User: What surface of the target does this binder cover? The target is transcription elongation factor Spt5 from Euryarchaeota, and the design is a 79-residue minibinder.

Target sequence: MGIYAVKTTASQETTVADMLADRDNPGVLSALVPSDVTAYVLVEAEDENAVDRAIDRIPHAHSMVEGQTSMQEVEHFLTPKPSVSGVNEGDVVEIISGPFKGEKARIKRIDESSEEVTVELHESTVPIPVTVRGDHIRVLDSEER

Starting binder: GYYYYLVLNLGGQKITLKTKDKSLIFKLFRLSFGMNPANLESEKGKESKKFLKENEKKILSFLSEKDKKIFKDFIKKIN

The two are predicted to dock like this:
């Protein structure tokens, strides 16, 4: 009993998932495709041989990644974190790219859908918020503030 | 946005869920072993039965009419 990853043709992930978790493959118990994962299907199956037998019959199912995937690895894989994960409103950050590089700022708003944050610069007296990408900031700890 | 596509093999018939509800999908994926008729009396099977009964309405809301029938029939069998 384990979780396995099956490599597929890109854009065929759900087609392969439908064929894997089918009555013709009784040892394959379920198949999962996160929307942002390309060319792989995650499979819970009785054993590796059940997966191997299933993929041999399925167009666009190419190979199995050897060995089981742990539930912790699956959880990480299934929980994509936006570039703004780990930041909170009120956090103090340093801007590490762009025209404000080197400035310290406080996060006022986080937009997870666009992966942007709106900040107020510490050394600015201007109240106008500045919006930057999440990958253009680094959260400062208390020693760096 | 972001969603999960899950196919569950319920002892020879399958149902498909597509939803943004990560916790539901993740739990169903983890419990698929216990949904196999051969394992229903195992510890995992008991957990699966409880979860399915407790979340039946929510699961049905994500299923096609064909899959709703399959799922309802399965729930009757694991009673």
């Amino acid at each position: 009993m384990g979780i396995y990853a099956v490599k597929t043709t890109a854009s065929q992930e759900t087609t392969v998932a439908d064929m894997l978790a089918d009555r013709d493959n009784p040892g394959v118990l379920s198949a999962l495709v996160p929307s942002d994962v390309t060319a792989y299907v995650l499979v819970e199956a009785e054993d590796e041989n059940a997966v191997d037998r299933a993929i041999d019959r399925i167009p666009h199912a190419h190979s199995m990644v050897e060995g089981q995937t742990s539930m912790q690895e699956v959880e990480h894989f299934l929980t994509p974190k936006p570039s703004v994960s780990g930041v909170n409103e009120g956090d103090v950050v340093e801007i590490i790219s762009g025209p404000f590089k080197g400035e310290k700022a406080r996060i006022k708003r986080i937009d997870e859908s666009s992966e942007e944050v709106t900040v107020e610069l510490h050394e600015s007296t201007v109240p106008i918020p500045v919006t930057v990408r999440g990958d253009h900031i680094r959260v400062l700890d208390s020693e760096e503030r | 946005g972001y969603y999960y596509y899950l196919v569950l093999n319920l002892g020879g018939q399958k149902i498909t869920l597509k939803t943004k509800d990560k916790s539901l999908i993740f739990k169903l994926f983890r419990l698929s072993f216990g949904m196999n008729p051969a394992n229903l009396e195992s510890e995992k099977g008991k957990e699966s039965k409880k979860f399915l009964k407790e979340n039946e309405k929510k699961i049905l809301s994500f299923l096609s009419e064909k899959d709703k029938k399959i799922f309802k029939d399965f729930i009757k069998k694991i009673n």

Reply: It covers a sheet edge and its neighboring helices. The binder's first strand pairs with the target's backbone from L29 to S35, while its first helix lies across a largely nonpolar patch including target I3, L32, M71 and L78. All structures and binding effects here are computed, not measured.

User: What do G1S and R30Y do?

Reply: Binder G1 grazes target S35, and binder R30 rests against target M71. Predicted affinity increases, making this variant the current lead. The serine has no stable partner, the tyrosine stays on M71, and binder I25 now meets target L32. An aromatic ring may suit methionine better than a charged side chain does, though neither edit is tested alone.

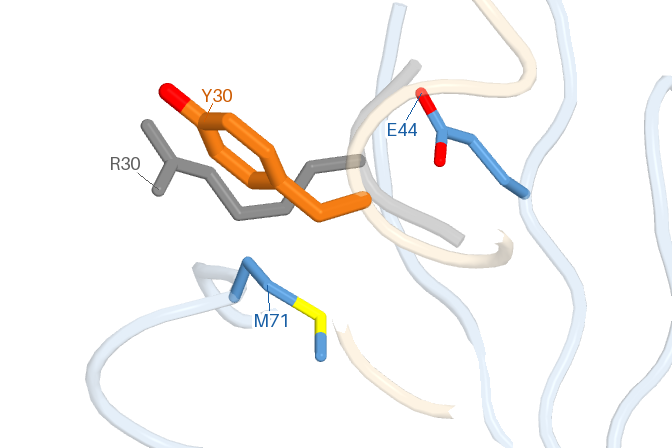
R30Y near target E44 and M71, with the old side chain gray, the new one orange and target residues blue. Throughout, dashed lines are the polar contacts of just the one model drawn; a bond that most other predictions lack is treated as absent in the text.

User: How about L6G with F33I?

Reply: Binder L6 lies against target L32, and binder F33 covers target M1 and L29. The predicted loss is large. Isoleucine keeps those partners, but glycine hardly reaches the target. Removing the leucine may leave a gap and loosen the strand.

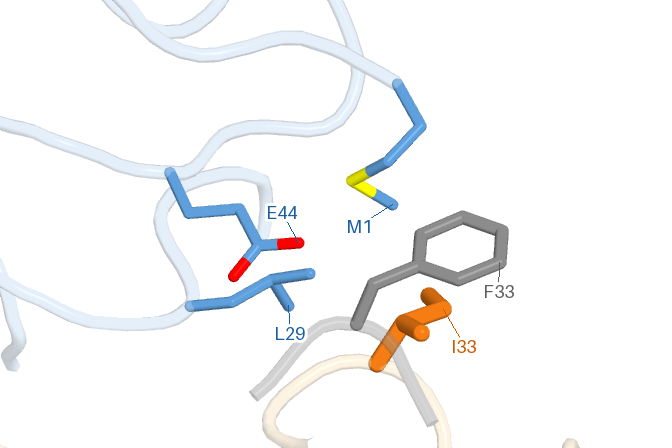
F33I beside target M1, L29 and E44.

User: And Y5H with Y30W?

Reply: Binder Y5 touches target T14, D18 and V33, hydrogen-bonding to the latter two; binder Y30 meets target M71. The pair is computed to be unfavorable. Histidine retains the hydrogen bonds but loses packing against D18, while tryptophan adds target I3. The smaller histidine ring may cover the target helix less well.

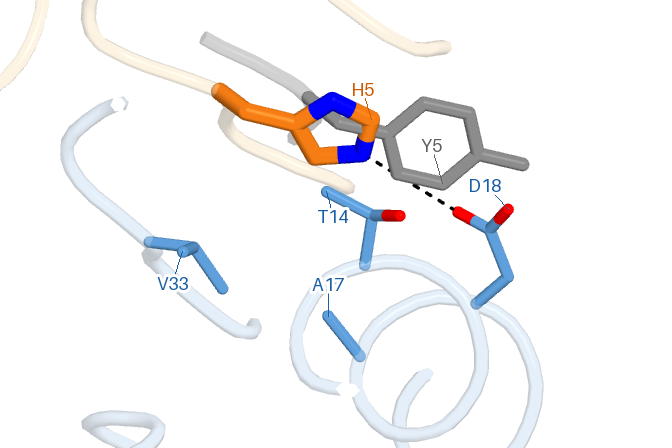
Y5H among target T14, A17, D18 and V33.

User: What happens with F26N and F29V?

Reply: Binder F26 lies along target M71, E75 and L78, while binder F29 nestles among target residues including I3, L32 and L42. Predicted affinity decreases. Asparagine only skims its neighbors and valine reaches just M71, so both probably leave nonpolar surface uncovered.

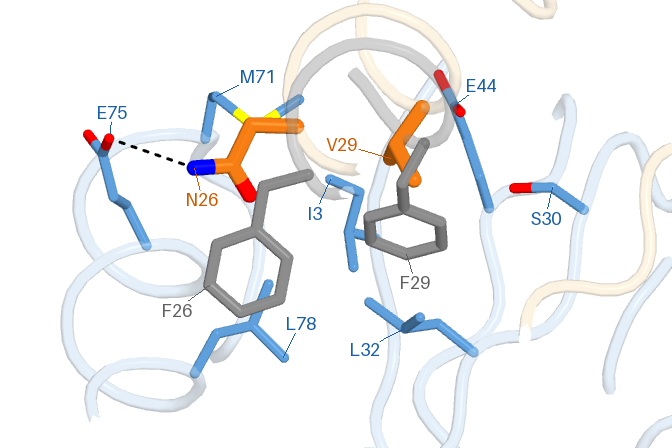
F26N and F29V with target I3, L32, M71 and L78.

User: What about L6A and K22I?

Reply: Binder L6 contacts target L32, and binder K22 leans on target L78. This variant brings a large predicted loss. Isoleucine shifts to target T79, alanine scarcely reaches L32, and binder N9 loses its hydrogen bond to target V28. As with glycine, position 6 may be too small to seat the strand.

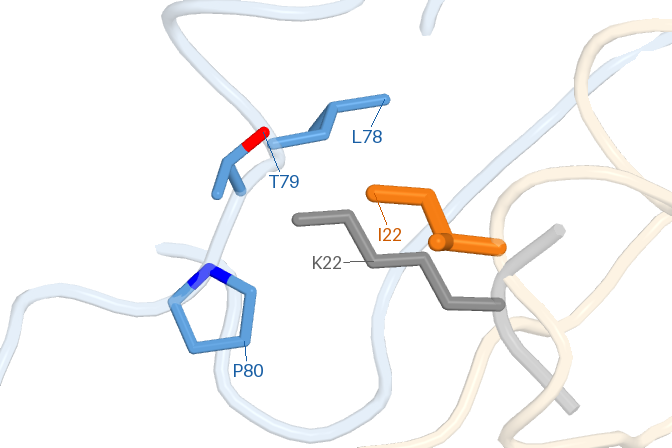
K22I near target L78, T79 and P80.

User: How do L6I and Y30L fare?

Reply: The old side chains touch target L32 and M71, respectively. Predicted affinity decreases. Both replacements keep those partners, so the contacts do not explain the result.

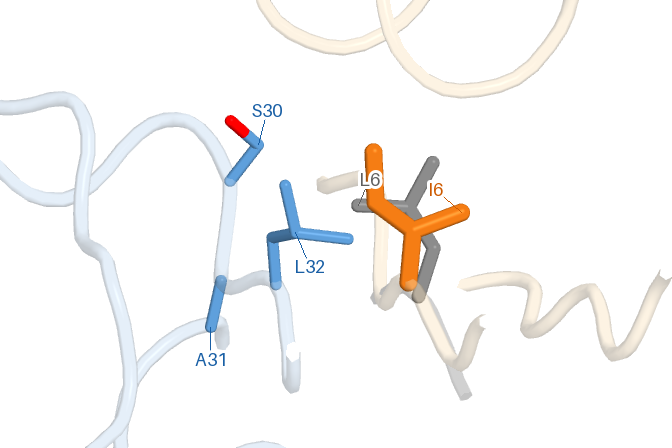
L6I beside target S30, A31 and L32.

User: And Y2F with I25L?

Reply: Binder Y2 brushes target S35 and D36, and binder I25 sits against target L32. The result is a predicted loss. Phenylalanine settles on D36, but leucine has no lasting contact, suggesting that branching matters at position 25.

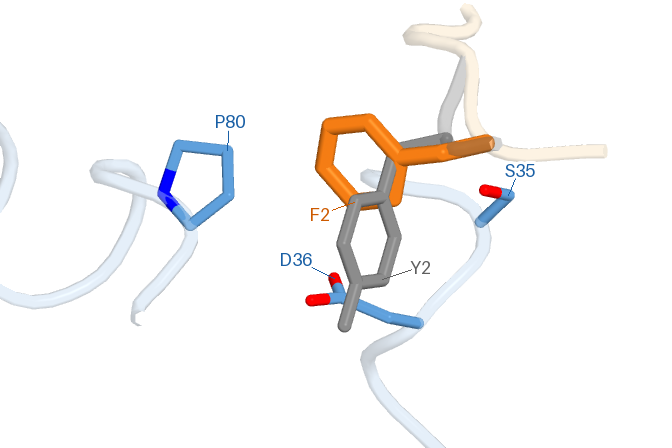
Y2F near target S35, D36 and P80.

User: What do G12D and F26M change?

Reply: Binder G12 grazes target R23, and binder F26 contacts target M71, E75 and L78. The variant is computed to be favorable and becomes the current lead. Methionine keeps those contacts and adds target V74, perhaps because a flexible nonpolar chain follows the helix closely. Aspartate still only grazes R23, though their opposite charges could help.

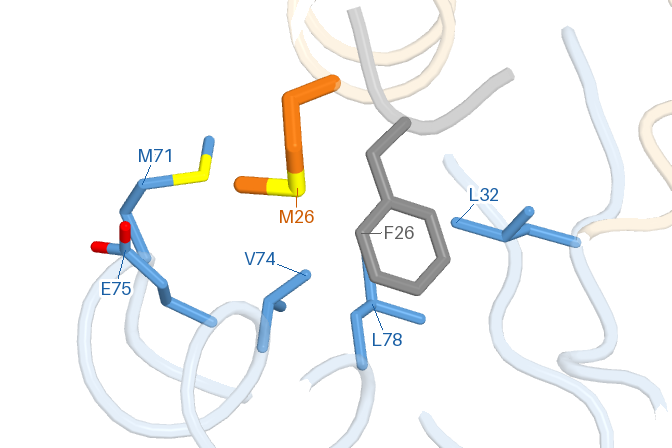
F26M with target L32, M71, V74, E75 and L78.

User: How about N9I and N36I?

Reply: Both asparagines touch target L29, and binder N9 also hydrogen-bonds to the backbone of target D22 and V28. Predicted affinity decreases. Binder I9 keeps the strand pairing but loses those side-chain bonds, and binder I36 barely reaches L29. An amide probably suits this loop's exposed backbone better than a hydrocarbon does.

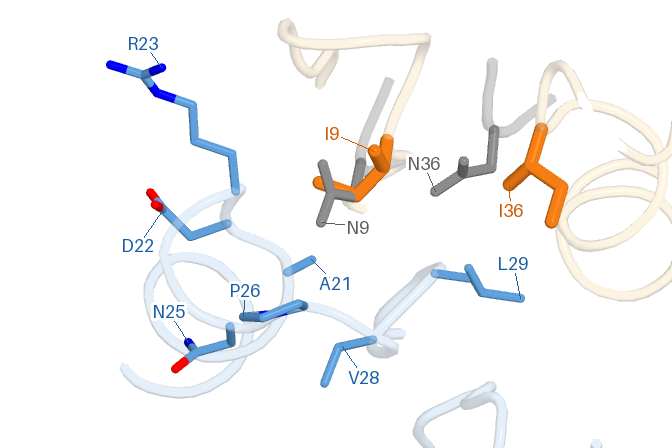
N9I and N36I near target A21, D22, V28 and L29.

User: What follows from L6W and G11D?

Reply: Binder L6 rests on target L32, while binder G11 skims target R23. There is a predicted loss. Tryptophan keeps L32 and hydrogen-bonds to target S30, while aspartate finds no steady partner. Binder N9 loses its bonds to target D22 and V28, so the bulky ring may displace the nearby strand.

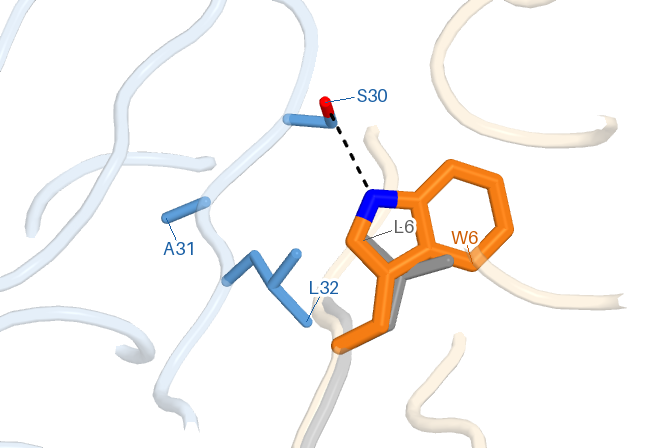
L6W beside target S30, A31 and L32.

User: And Y3L with S48A?

Reply: Binder Y3 lies against target S35 and bonds to it through its backbone; binder S48 has no regular target contact. Predicted affinity increases, and both edits join the current lead. Leucine keeps the backbone bonds without the packing, and alanine stays off the interface. The contacts leave this gain unexplained.

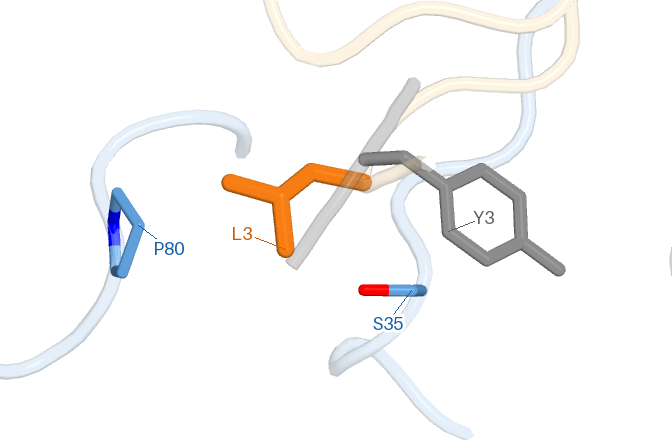
Y3L near target S35 and P80.

User: What about Y4F and K22P?

Reply: Binder Y4 touches target P34 and L78, hydrogen-bonding to the L78 backbone. Binder K22 also touches L78, and now forms a salt bridge with target E75 and a hydrogen bond with target T79. Predicted affinity decreases sharply. Packing survives, but these polar links vanish, as do the bonds from binder L3 to target S35. Proline cannot replace lysine's charge and may also distort the helix.

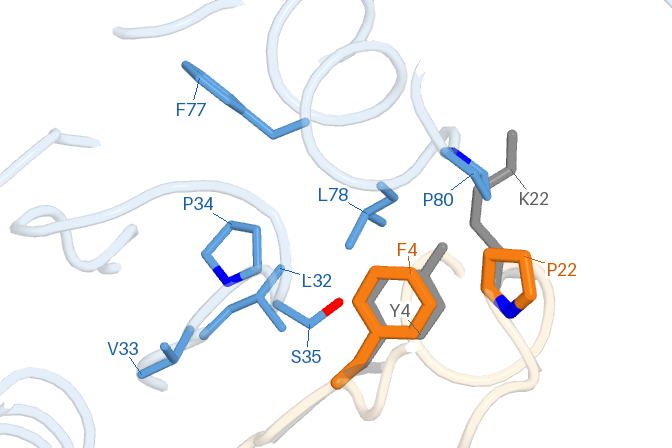
Y4F and K22P with target P34, S35, L78 and P80.

User: How do N9H and F29H fare?

Reply: Binder N9 bonds to the backbone of target D22 and V28, and binder F29 fills the site around target I3, L32, L42 and V74. The pair is computed to be strongly unfavorable. Binder H9 loses the D22 bond; binder H29 bonds to target S30 but gives up L42 and V74. A polar ring likely suits this greasy site poorly.

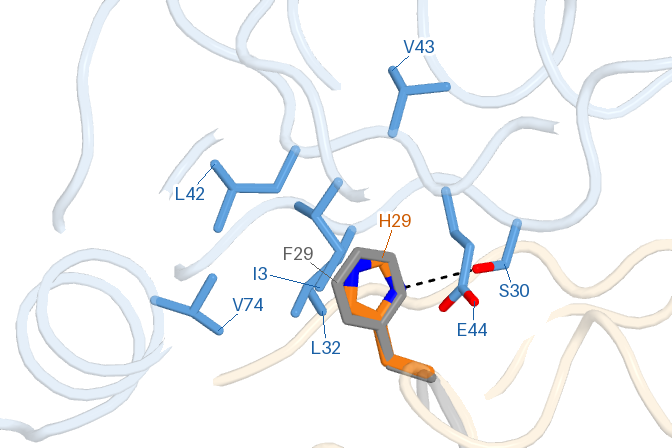
F29H among target I3, S30, L32, L42 and V74.

User: What if F29H comes with Y30F?

Reply: Binder F29 occupies that same site, with binder Y30 on target M71. Predicted affinity decreases, though less steeply. Histidine again bonds to target S30 and loses target L42 and V74, while the new phenylalanine adds target I3 and V74. Either that extra packing or keeping binder N9 could soften the loss.

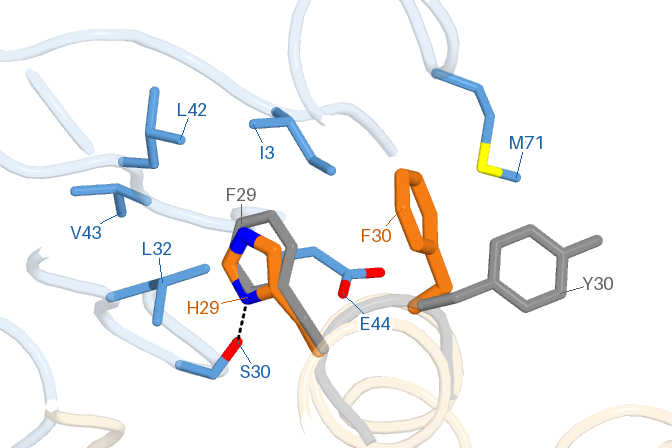
F29H and Y30F with target I3, S30, L42 and M71.

User: And Y4A with K57E?

Reply: Binder Y4 contacts target P34 and bonds to the backbone of target L78, whereas binder K57 has no stable target partner. A predicted gain makes this the current lead. Alanine meets target L32, and glutamate stays off the interface. Binder Y2, I25 and F29 gain contacts with target S35, L78 and M71, respectively. A smaller residue may let its neighbors settle closer, and the tyrosine's hydrogen bond appears dispensable.

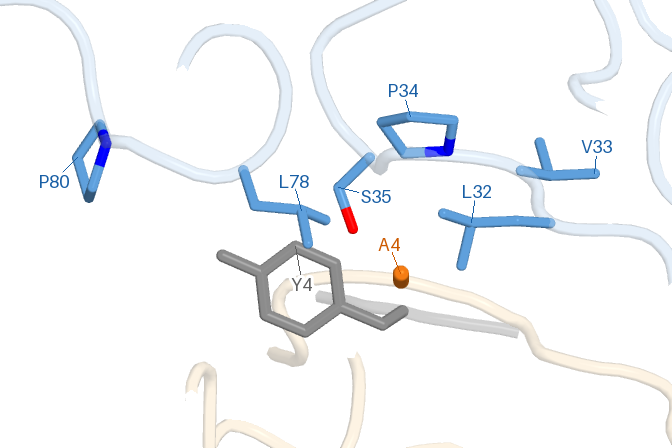
Y4A near target L32, P34, S35 and L78.

User: What do V7I and K22P do?

Reply: Binder V7 touches target A17, D18 and A21 and pairs with target A31; binder K22 engages target E75, L78 and T79. The predicted loss is large. The variant cannot be placed reliably on the target, so its contacts are unknown. Proline is again a suspect, but crowding by isoleucine is also possible.

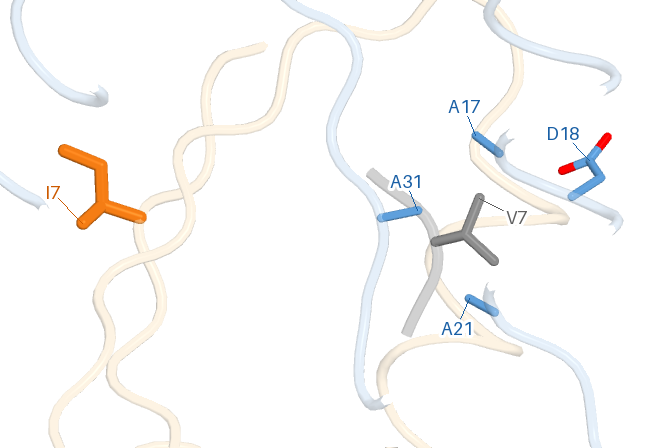
V7I, overlaid on the current lead's pose, beside target A17, D18, A21 and A31.

User: Which design is best overall?

Reply: The current lead, carrying G1S, Y3L, Y4A, G12D, F26M, R30Y, S48A and K57E. It shows a large predicted gain over the start, with a confidently modelled interface.

Final binder: SYLAYLVLNLGDQKITLKTKDKSLIMKLFYLSFGMNPANLESEKGKEAKKFLKENEEKILSFLSEKDKKIFKDFIKKIN

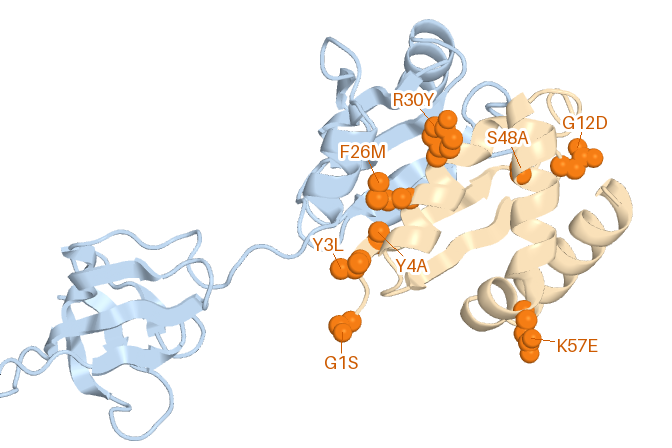
The final complex, with the target pale blue, the binder pale orange and side chains changed from the start as orange spheres.

User: What does this target want from a binder?

Reply: The predictions favor a strand paired with the target's sheet edge and a helix covering its nonpolar patch. Because edits come in pairs, individual preferences are inferences.

On the binder's strand, they favor a small residue at 4, tyrosine at 5 against target D18, leucine at 6 on target L32, valine at 7, and asparagine at 9 to bond with the target's loop backbone. On the binder's helix, they favor lysine at 22 near target E75 and T79, isoleucine at 25, flexible methionine at 26, phenylalanine at 29 against the sheet, and tyrosine at 30 on target M71.

They disfavor shrinking, enlarging or rebranching binder L6, removing the amide at 9, putting proline or isoleucine at 22, and making position 29 smaller or more polar.